Recognition of a DUF438 domain-containing protein by a helical minibinder

The surface covered by the binder was a stretch of loops and short helices on a DUF438 domain-containing protein, together with a neighbouring strand. It offered basic side chains, exposed backbone groups and nonpolar patches formed by proline, phenylalanine and methionine. All structures and binding outcomes described here came from computation, not from measurement.

Target sequence: MVFRENNILYPTLKALLGKGEWLAIKQQEKEFGYYGIEVKDKWRPDVKPIYPYEISEVISEEQLSKIPDYMKKELSKREVKIQPDTYKIYNEKDIALEVGFLNSENLNLIFKYLPIDITYIDENDRVKFYSGGSRLFKRSPSIIGRPVQLCHPPKSVYMVNKILDAFKSGKRDFAEFWIQMGERFVYIKYFALRDEEGNYKGTLEVTQEIGYFKELEGEKRLLDWE

Starting binder sequence: MSQKDYIIENLIDFAEMLLDEIRDPSVRRELRSIIRRLETGDVSEEEVKELLIRLTRIAKREGSKLAKEYASFFSQFMDPEDEEELYRALQ

The predicted pose of the binder on its target:
């Protein structure tokens, strides 16, 4: 039995990559059942997922009846025992997400290596998180909990408030800018974050240096490591 | 553009906004001197911090609300010890 991939996220990523530009991934909040179970709150601690690799160590007669006839003949000729992968991907420290599992160490590493800078602002205009790693600009941990307006030069606060007001009122779902900063070409996008009911849940700021992407030509399909 | 260059640009803006508010000739001369120093482009990171502290003290002494607003903006680029020194200048 094969667990089906998220049909909305995968096609969305393909469409965005086809344009040759990196766009912030729109978060998808959908409740999908695992193995036919409908779950409102995914990955509760008292609910254990059942994965295809945990179902069988040996092919049963029922499973064998579902294999194409040509495969049955090959399996018989070779006396092959099909052994499922028994690797456990989940561990006690993980937080279950809509798809998969992460702990805080995993998240820190992921954000360190993503080629984008992220800042999350809660629904009360407070900076709640910023990504680590190689940032375009250094950020002090002291901004955690600070009103986002106080993270901008005074002359910029009007524009910050205009964006936030449009997001909170529902008039806009994003704002984007791009500027040349010396030799760097910087793309900035703000997203209004909304739950499944459309309620404003904060703002995501994504910043990326994209000069290199604008200069790419042709294709690179093979590794060129020497 | 480096982070230092970005900070310098905003320090010049801070000083220029203070020039729009302040009429005392000796304070205005000090502000212009700071702007000229920042515009040379050869200031060290340590001197940039010193000039930020000076501008903050000038703004606080002159009763400008820009002191708190700019200190909040600049503190995000500073280490904890430098942040503490900057906020002490607002006392």
């Amino acid at each position: 039995m094969v667990f089906r991939e998220n049909n909305i996220l995968y096609p969305t990523l393909k469409a965005l990559l086809g344009k040759g530009e990196w766009l912030a991934i729109k978060q998808q909040e959908k409740e999908f059942g695992y193995y036919g179970i409908e779950v409102k709150d995914k990955w509760r601690p008292d609910v254990k997922p059942i994965y295809p690799y945990e179902i069988s160590e040996v092919i049963s007669e029922e499973q064998l009846s579902k294999i194409p006839d040509y495969m049955k003949k090959e399996l018989s000729k070779r006396e092959v025992k099909i052994q499922p992968d028994t690797y456990k991907i989940y561990n006690e420290k993980d937080i279950a997400l809509e798809v998969g599992f992460l702990n805080s160490e995993n998240l820190n590493l992921i954000f360190k290596y993503l080629p984008i800078d992220i800042t999350y602002i809660d629904e009360n205009d407070r900076v709640k998180f910023y990504s680590g790693g190689s940032r375009l600009f250094k950020r002090s941990p002291s901004i955690i909990g600070r009103p986002v307006q106080l993270c901008h030069p005074p002359k910029s606060v009007y524009m910050v408030n205009k964006i936030l007001d449009a997001f909170k009122s529902g008039k806009r779902d994003f704002a984007e800018f791009w500027i040349q900063m010396g030799e760097r070409f910087v793309y900035i996008k703000y997203f209004a974050l909304r739950d499944e009911e459309g309620n404003y849940k904060g703002t995501l700021e994504v910043t990326q240096e994209i000069g290199y992407f604008k200069e790419l030509e042709g294709e690179k399909r093979l590794l060129d490591w020497e | 553009m480096s982070q230092k260059d970005y900070i310098i640009e905003n320090l010049i803006d801070f000083a220029e906004m203070l020039l729009d508010e302040i009429r005392d000739p000796s304070v205005r001369r000090e502000l212009r001197s700071i702007i000229r120093r920042l515009e040379t482009g050869d200031v060290s990171e340590e001197e940039v911090k010193e000039l930020l502290i000076r501008l903050t003290r000038i703004a606080k002494r002159e009763g400008s609300k820009l002191a708190k607003e700019y200190a909040s903006f600049f503190s995000q680029f500073m280490d904890p010890e430098d942040e503490e020194e900057l906020y002490r200048a607002l006392q």

The 91-residue binder approached from three regions. Its N-terminus and helix 1 met Phe137, Lys138, Lys155 and Met181 of the target. Helix 4 ran along the target from Ser140 to Pro154, while the following loop and helix 5 reached Lys138, Ser140, Ser142 and Arg146. Each variant was made from the best design so far, called the current lead, and compared with it.

1. D79E lengthened an acidic side chain in the binder loop after helix 4, where Asp79 formed a salt bridge with target Lys138. The mutation was predicted to be neutral, and the starting design remained the lead. Glu79 made the same salt bridge, suggesting that the flexible lysine could accommodate a carboxylate at either length.

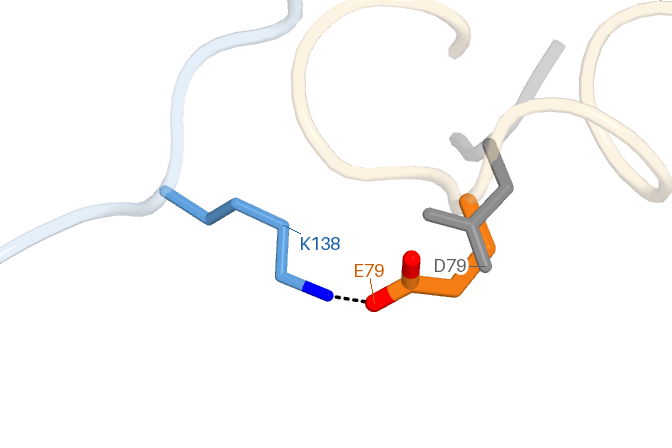
D79E beside target Lys138, with the old side chain in gray, the new one in orange and the target residue in blue. Dashes in these pictures mark polar contacts in a single prediction; some don't hold up in repeat predictions, and the text doesn't count them.

2. Y70K replaced an aromatic residue of binder helix 4 that rested against target Pro154. This variant was expected to be a much weaker binder and was set aside. No reliable bound arrangement emerged. Aromatic rings stack well on proline, and lysine probably gave up that broad contact while bringing positive charge toward an already basic surface.

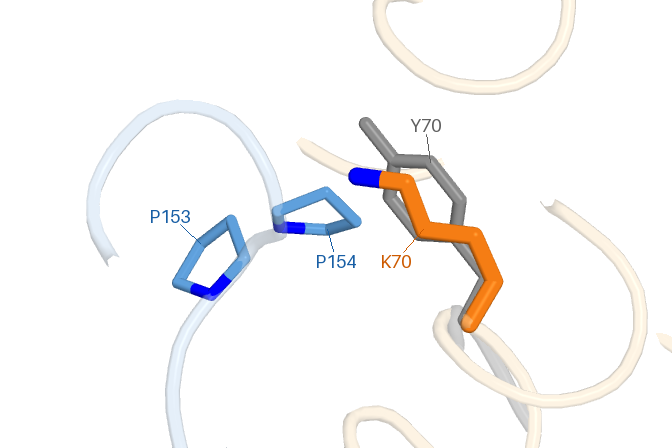
Y70K near target Pro153 and Pro154, with the variant superimposed on the earlier design's pose.

3. F73I+E83T altered two binder helices. Phe73, in helix 4, lay against target His152 and Pro153, and Glu83, in helix 5, hydrogen-bonded to target Ser140 and Ser142. The pair was predicted to destabilize the complex severely, and the lead was unchanged. The binder could not be placed with confidence. Isoleucine lacks a flat ring and threonine lacks the reach and charge of glutamate, so either loss might have been responsible.

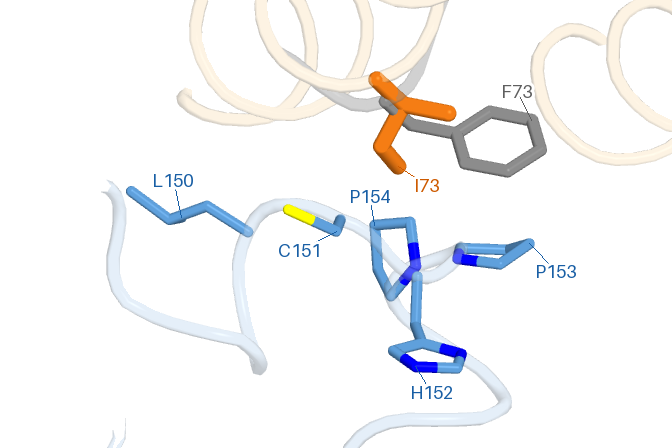
The F73I mutation beside target residues Leu150 through Pro154.

4. L66N+S75N introduced two asparagines into binder helix 4. Leu66 had only grazed target Pro154, whereas Ser75 had a hydrogen bond to target Arg146. By the score, the variant was inferior, and it was not retained. Asn66 had no persistent partner, and Asn75 merely brushed target Ser140 and Arg146. The missing hydrogen bond was a plausible cause, as was the modest helix propensity of asparagine, but the two mutations could not be judged separately.

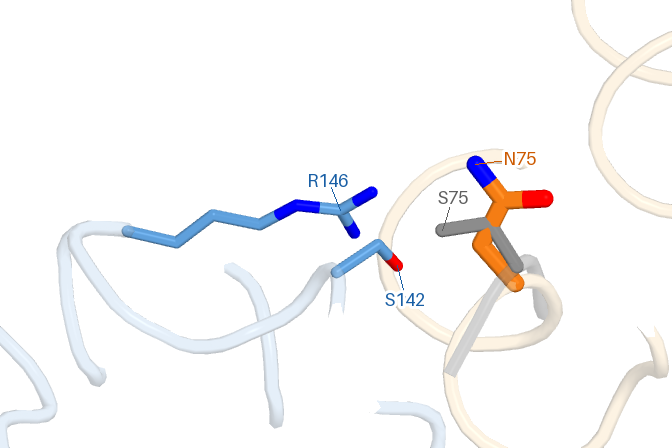
The S75N mutation near target Ser142 and Arg146.

5. L66Q changed binder Leu66 alone, at its marginal contact with target Pro154. The mutation was predicted to improve binding, and the variant became the current lead. Gln66 touched Pro154 just as lightly. Elsewhere, binder Glu69 lost its packing on Pro154 and binder Tyr87 lost a hydrogen bond to target Arg146, so these contacts did not explain the gain. A polar residue that favors helices may simply have suited this peripheral position.

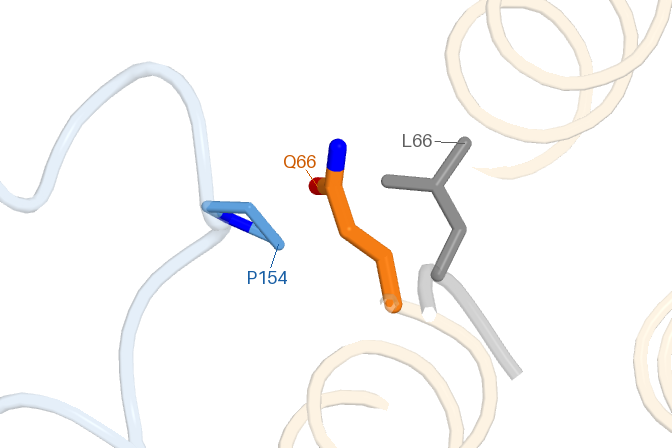
L66Q next to target Pro154.

6. Q3E placed a charge near the start of binder helix 1. Gln3 packed against target Phe137 and Lys138 and hydrogen-bonded to the Lys138 backbone. The change was predicted to be deleterious, so Gln3 was kept. Glu3 preserved the hydrogen bond and the Phe137 contact, but it stopped packing on Lys138 and formed no salt bridge with it. Binder Met1 also left target Met181, and binder Ser72 lost a hydrogen bond to target Arg146. New packing by binder Met17, Gln66 and Tyr70 on the two target prolines evidently did not compensate. A neutral amide may have been easier to hold against the phenylalanine ring than a carboxylate.

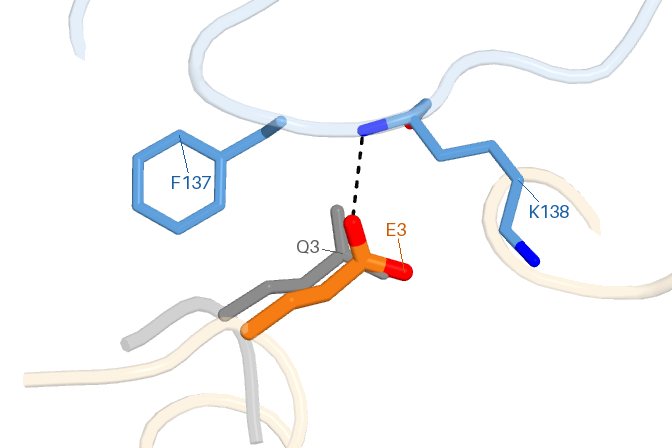
Q3E beside target Phe137 and Lys138.

7. F73G removed the binder helix 4 side chain that covered target His152 and Pro153. Predicted binding was greatly impaired, and the lead stood. The variant had no dependable binding mode. This single mutation showed that position 73 mattered in its own right. Glycine can also weaken a helix, but loss of the ring's packing would account for both this result and the earlier one with isoleucine.

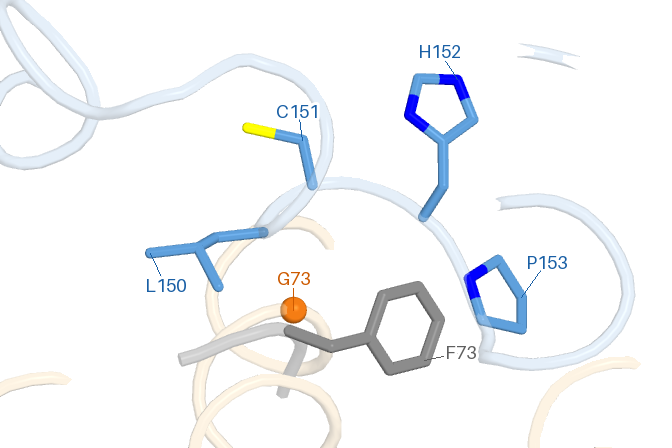
F73G facing target Leu150, Cys151, His152 and Pro153.

8. M1S shortened the first residue of the binder, which packed on target Met181 and shared a backbone-to-backbone hydrogen bond with it. The variant was neither superior nor inferior by the score, and Met1 stayed. Ser1 made no lasting contact, but binder Tyr6 now packed on Met181. The terminal contact therefore appeared replaceable, perhaps because another nonpolar group could cover the same patch.

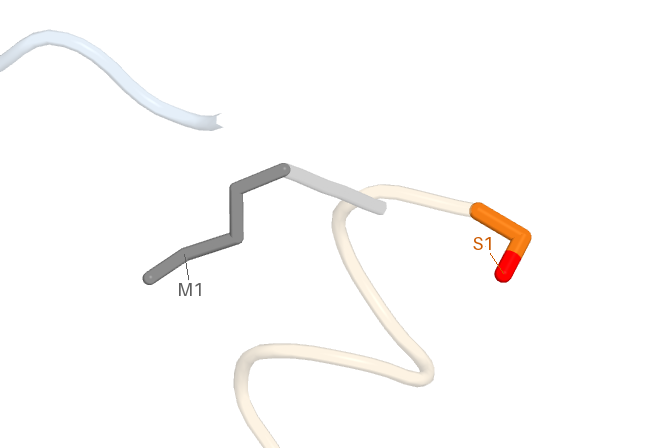
M1S, with the old binder superimposed on the new pose and no target residue near enough to be drawn.

9. S72E+F73N changed adjacent residues of binder helix 4. Ser72 hydrogen-bonded to target Arg146 through both backbone and side chain, and also to the backbone of target Leu150. Phe73 sat on target His152 and Pro153. A far weaker binder was expected from this combination, which was discarded. Its position on the target was uncertain. Removal of the aromatic ring may have been enough, given the glycine result. Glutamate might also have crowded the close-fitting serine site, although this was not tested alone.

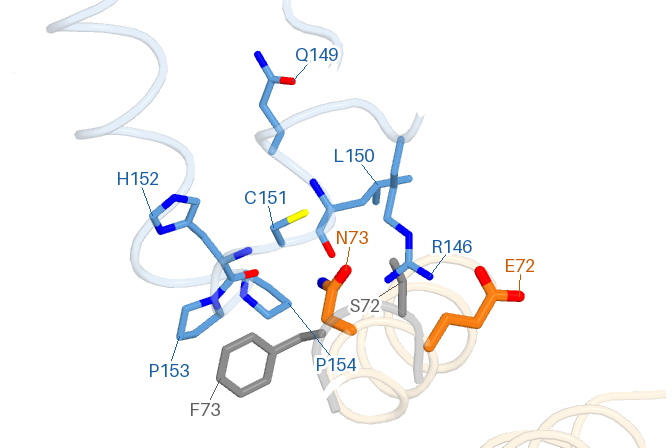
S72E+F73N near target Arg146 and Gln149 through Pro154, with the variant overlaid on the earlier design's pose.

10. Q76K+D79L modified binder helix 4 and the loop beyond it. Gln76 packed on target Cys151, hydrogen-bonded to its backbone and made a backbone-to-backbone bond with target Ser140, while Asp79 paired with target Lys138. The double mutation was predicted to be strongly deleterious and was not carried forward. No credible complex was obtained. Lysine cannot reproduce an amide's ability to both donate and accept hydrogen bonds, and leucine cannot form a salt bridge. The resulting shift toward positive charge probably also suited this basic region poorly, but neither mutation could be singled out.

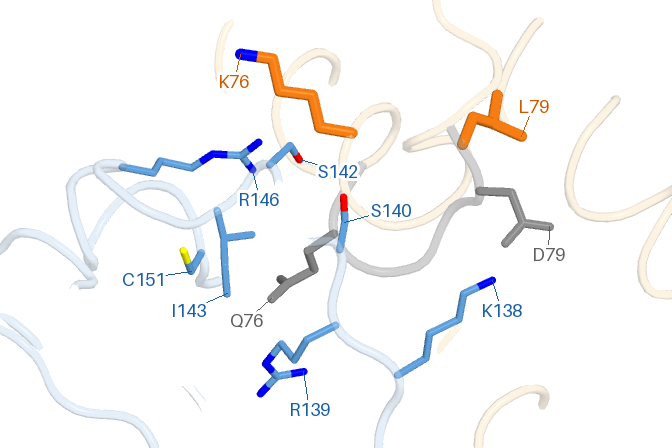
Q76K+D79L near target Lys138, Arg139, Ser140, Arg146 and Cys151, with the variant superimposed on the earlier design's pose.

11. E83Y put an aromatic ring into binder helix 5. In the current lead, Glu83 hydrogen-bonded to target Ser140 and Ser142 and formed a salt bridge with target Arg146. The substitution was predicted to destabilize the complex markedly, so glutamate was retained. Tyr83 made only a glancing contact with Ser142. Two hydroxyls and a guanidinium group make a natural site for a carboxylate, which a bulky, neutral phenol apparently could not replace.

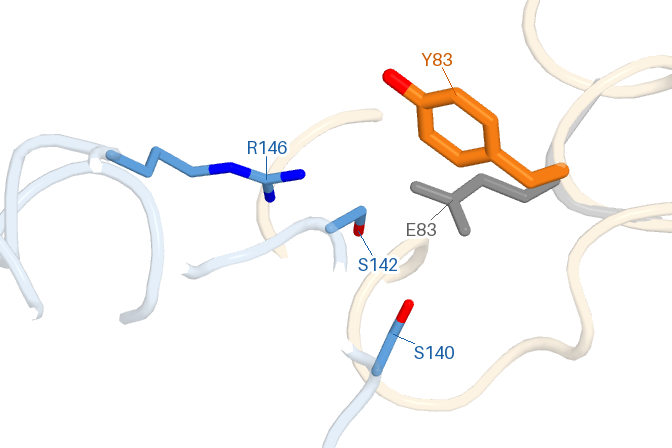
E83Y beside target Ser140, Ser142 and Arg146.

12. M1L+Q3T changed the binder's N-terminal region, where Met1 engaged target Met181, and Gln3 lay against target Phe137 and Lys138 with a hydrogen bond to the latter's backbone. This variant was far inferior by the score and was dropped. It could not be docked convincingly. Since position 1 had tolerated serine, suspicion fell on the short, branched threonine, which might not have reached the target backbone. A contribution from leucine could not be excluded.

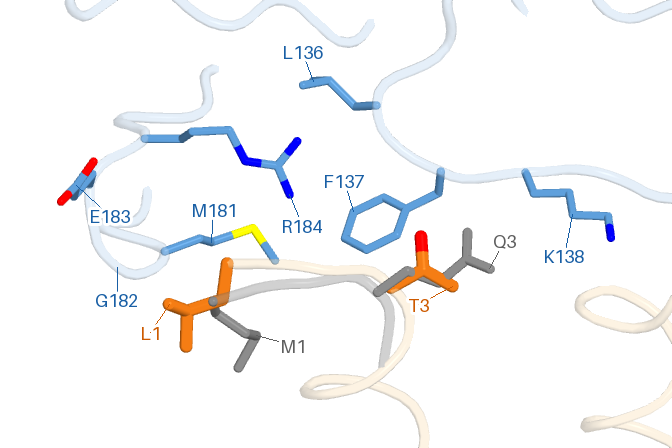
M1L+Q3T near target Phe137, Lys138, Met181 and Arg184, with the variant overlaid on the earlier design's pose.

13. S2V made the start of binder helix 1 more hydrophobic, replacing a serine that had no regular contact with the target. The mutation was predicted to be beneficial and was adopted into the lead. Val2 packed against target Phe137, Met181 and Arg184. Binder Met1 gave up both of its interactions with Met181, and binder Gln76 gained packing on target Arg139. A compact nonpolar group on the helix probably covered this patch more effectively than the terminal methionine had.

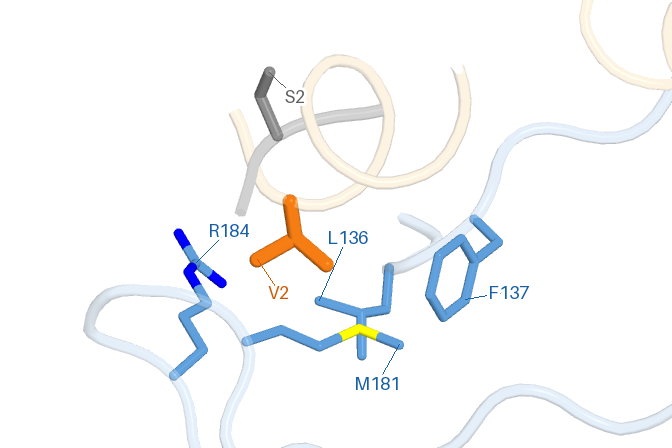
S2V among target Leu136, Phe137, Met181 and Arg184.

14. V2S+E83K restored serine in binder helix 1 and reversed a charge in helix 5. Val2 had contacted target Phe137, Met181 and Arg184, and Glu83 had engaged target Ser140, Ser142 and Arg146. Together the mutations were predicted to impair binding severely, leaving the lead as it was. No trustworthy pose was found. The previous lead had docked with Ser2 and differed from this variant only at position 83, which implicated the lysine. It probably lost the carboxylate's hydrogen bonds and repelled Arg146.

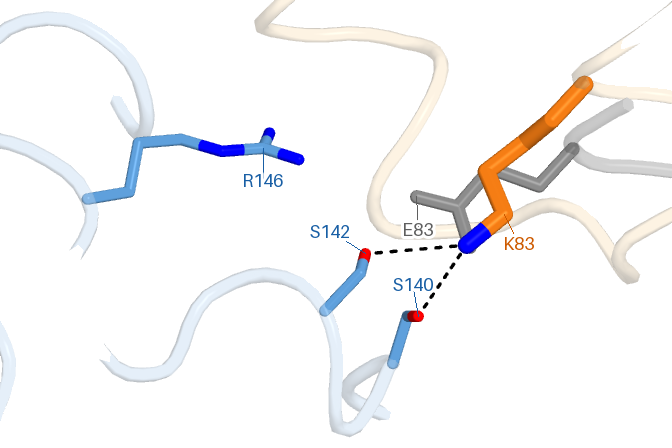
The E83K mutation facing target Ser140, Ser142 and Arg146.

15. M17E+E69Q added a charge to binder helix 1 and removed one from helix 4. Met17 had no consistent target contact, and Glu69 only skimmed target Leu150 and Pro154. The variant was expected to be a stronger binder and took over as the current lead. Glu17 likewise had no steady partner, but Gln69 hydrogen-bonded to the backbone of target Gln149 and His152 and packed on Leu150 and Pro154. Binder Gln66 also settled against Pro154, and binder Ser72 against Leu150. Unlike a carboxylate, an amide can donate hydrogen bonds to backbone carbonyls, which made E69Q the likelier source of the gain, though it was never tested without M17E.

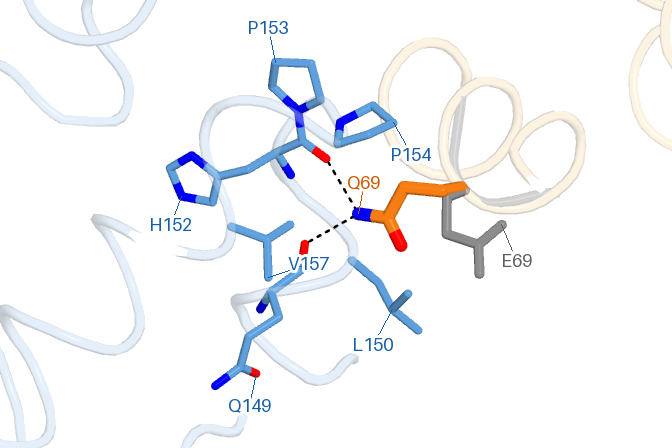
The E69Q mutation beside target Gln149, Leu150, His152, Pro153, Pro154 and Val157.

16. Y87F removed the hydroxyl from a binder helix 5 residue that by now made only slight contact with target Arg146. Predicted binding was essentially unchanged, and tyrosine was kept. Phe87 had no sustained contact with the target. The hydroxyl's original hydrogen bond had already disappeared with L66Q, so there was probably little left to lose.

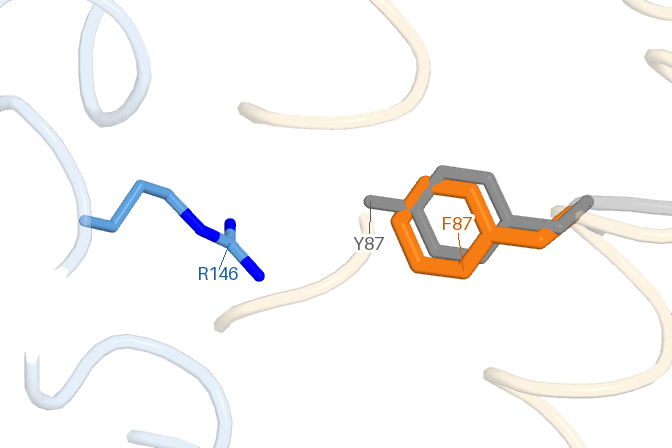
Y87F near target Arg146.

The best design overall was variant 15, which carried S2V+M17E+L66Q+E69Q. It was far superior to the starting design by the score, and its interface was predicted with confidence.

Final binder sequence: MVQKDYIIENLIDFAEELLDEIRDPSVRRELRSIIRRLETGDVSEEEVKELLIRLTRIAKREGSKQAKQYASFFSQFMDPEDEEELYRALQ

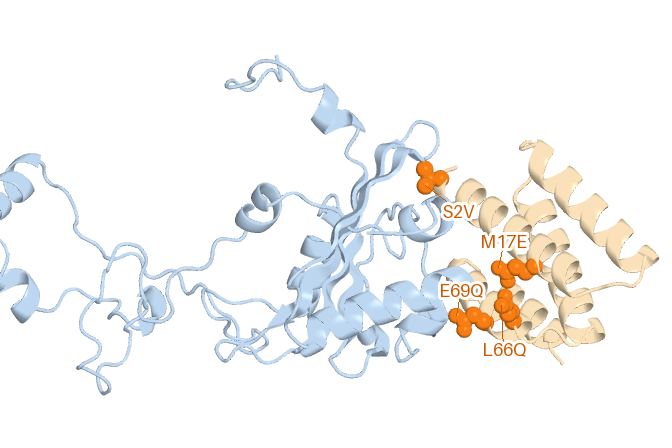
The final complex, with the target in pale blue, the binder in pale orange and the side chains that differ from the start as orange spheres.

The predictions favored an interface centered on binder helix 4. It called for aromatic rings at position 73, against target His152 and Pro153, and at position 70, against target Pro154. Glutamine was favored at binder position 66 and, on evidence from a paired mutation, at position 69, where it bonded to the target backbone. Binder Ser72, Ser75 and Gln76 supplied further hydrogen bonds to target Arg139, Ser140, Arg146, Leu150 and Cys151, and were best left intact, although each was changed only in combination.

On either side, the predictions favored a carboxylate at binder position 83 for target Ser140 and Ser142, a compact hydrophobic residue at position 2 for target Phe137, Met181 and Arg184, and glutamine at position 3 for the backbone of target Lys138. Binder position 79 accepted either acidic residue, while Met1 and the Tyr87 hydroxyl appeared dispensable. The changes to avoid were loss of either helix 4 ring, replacement of Glu83 or Gln3, and introduction of lysine facing this basic surface.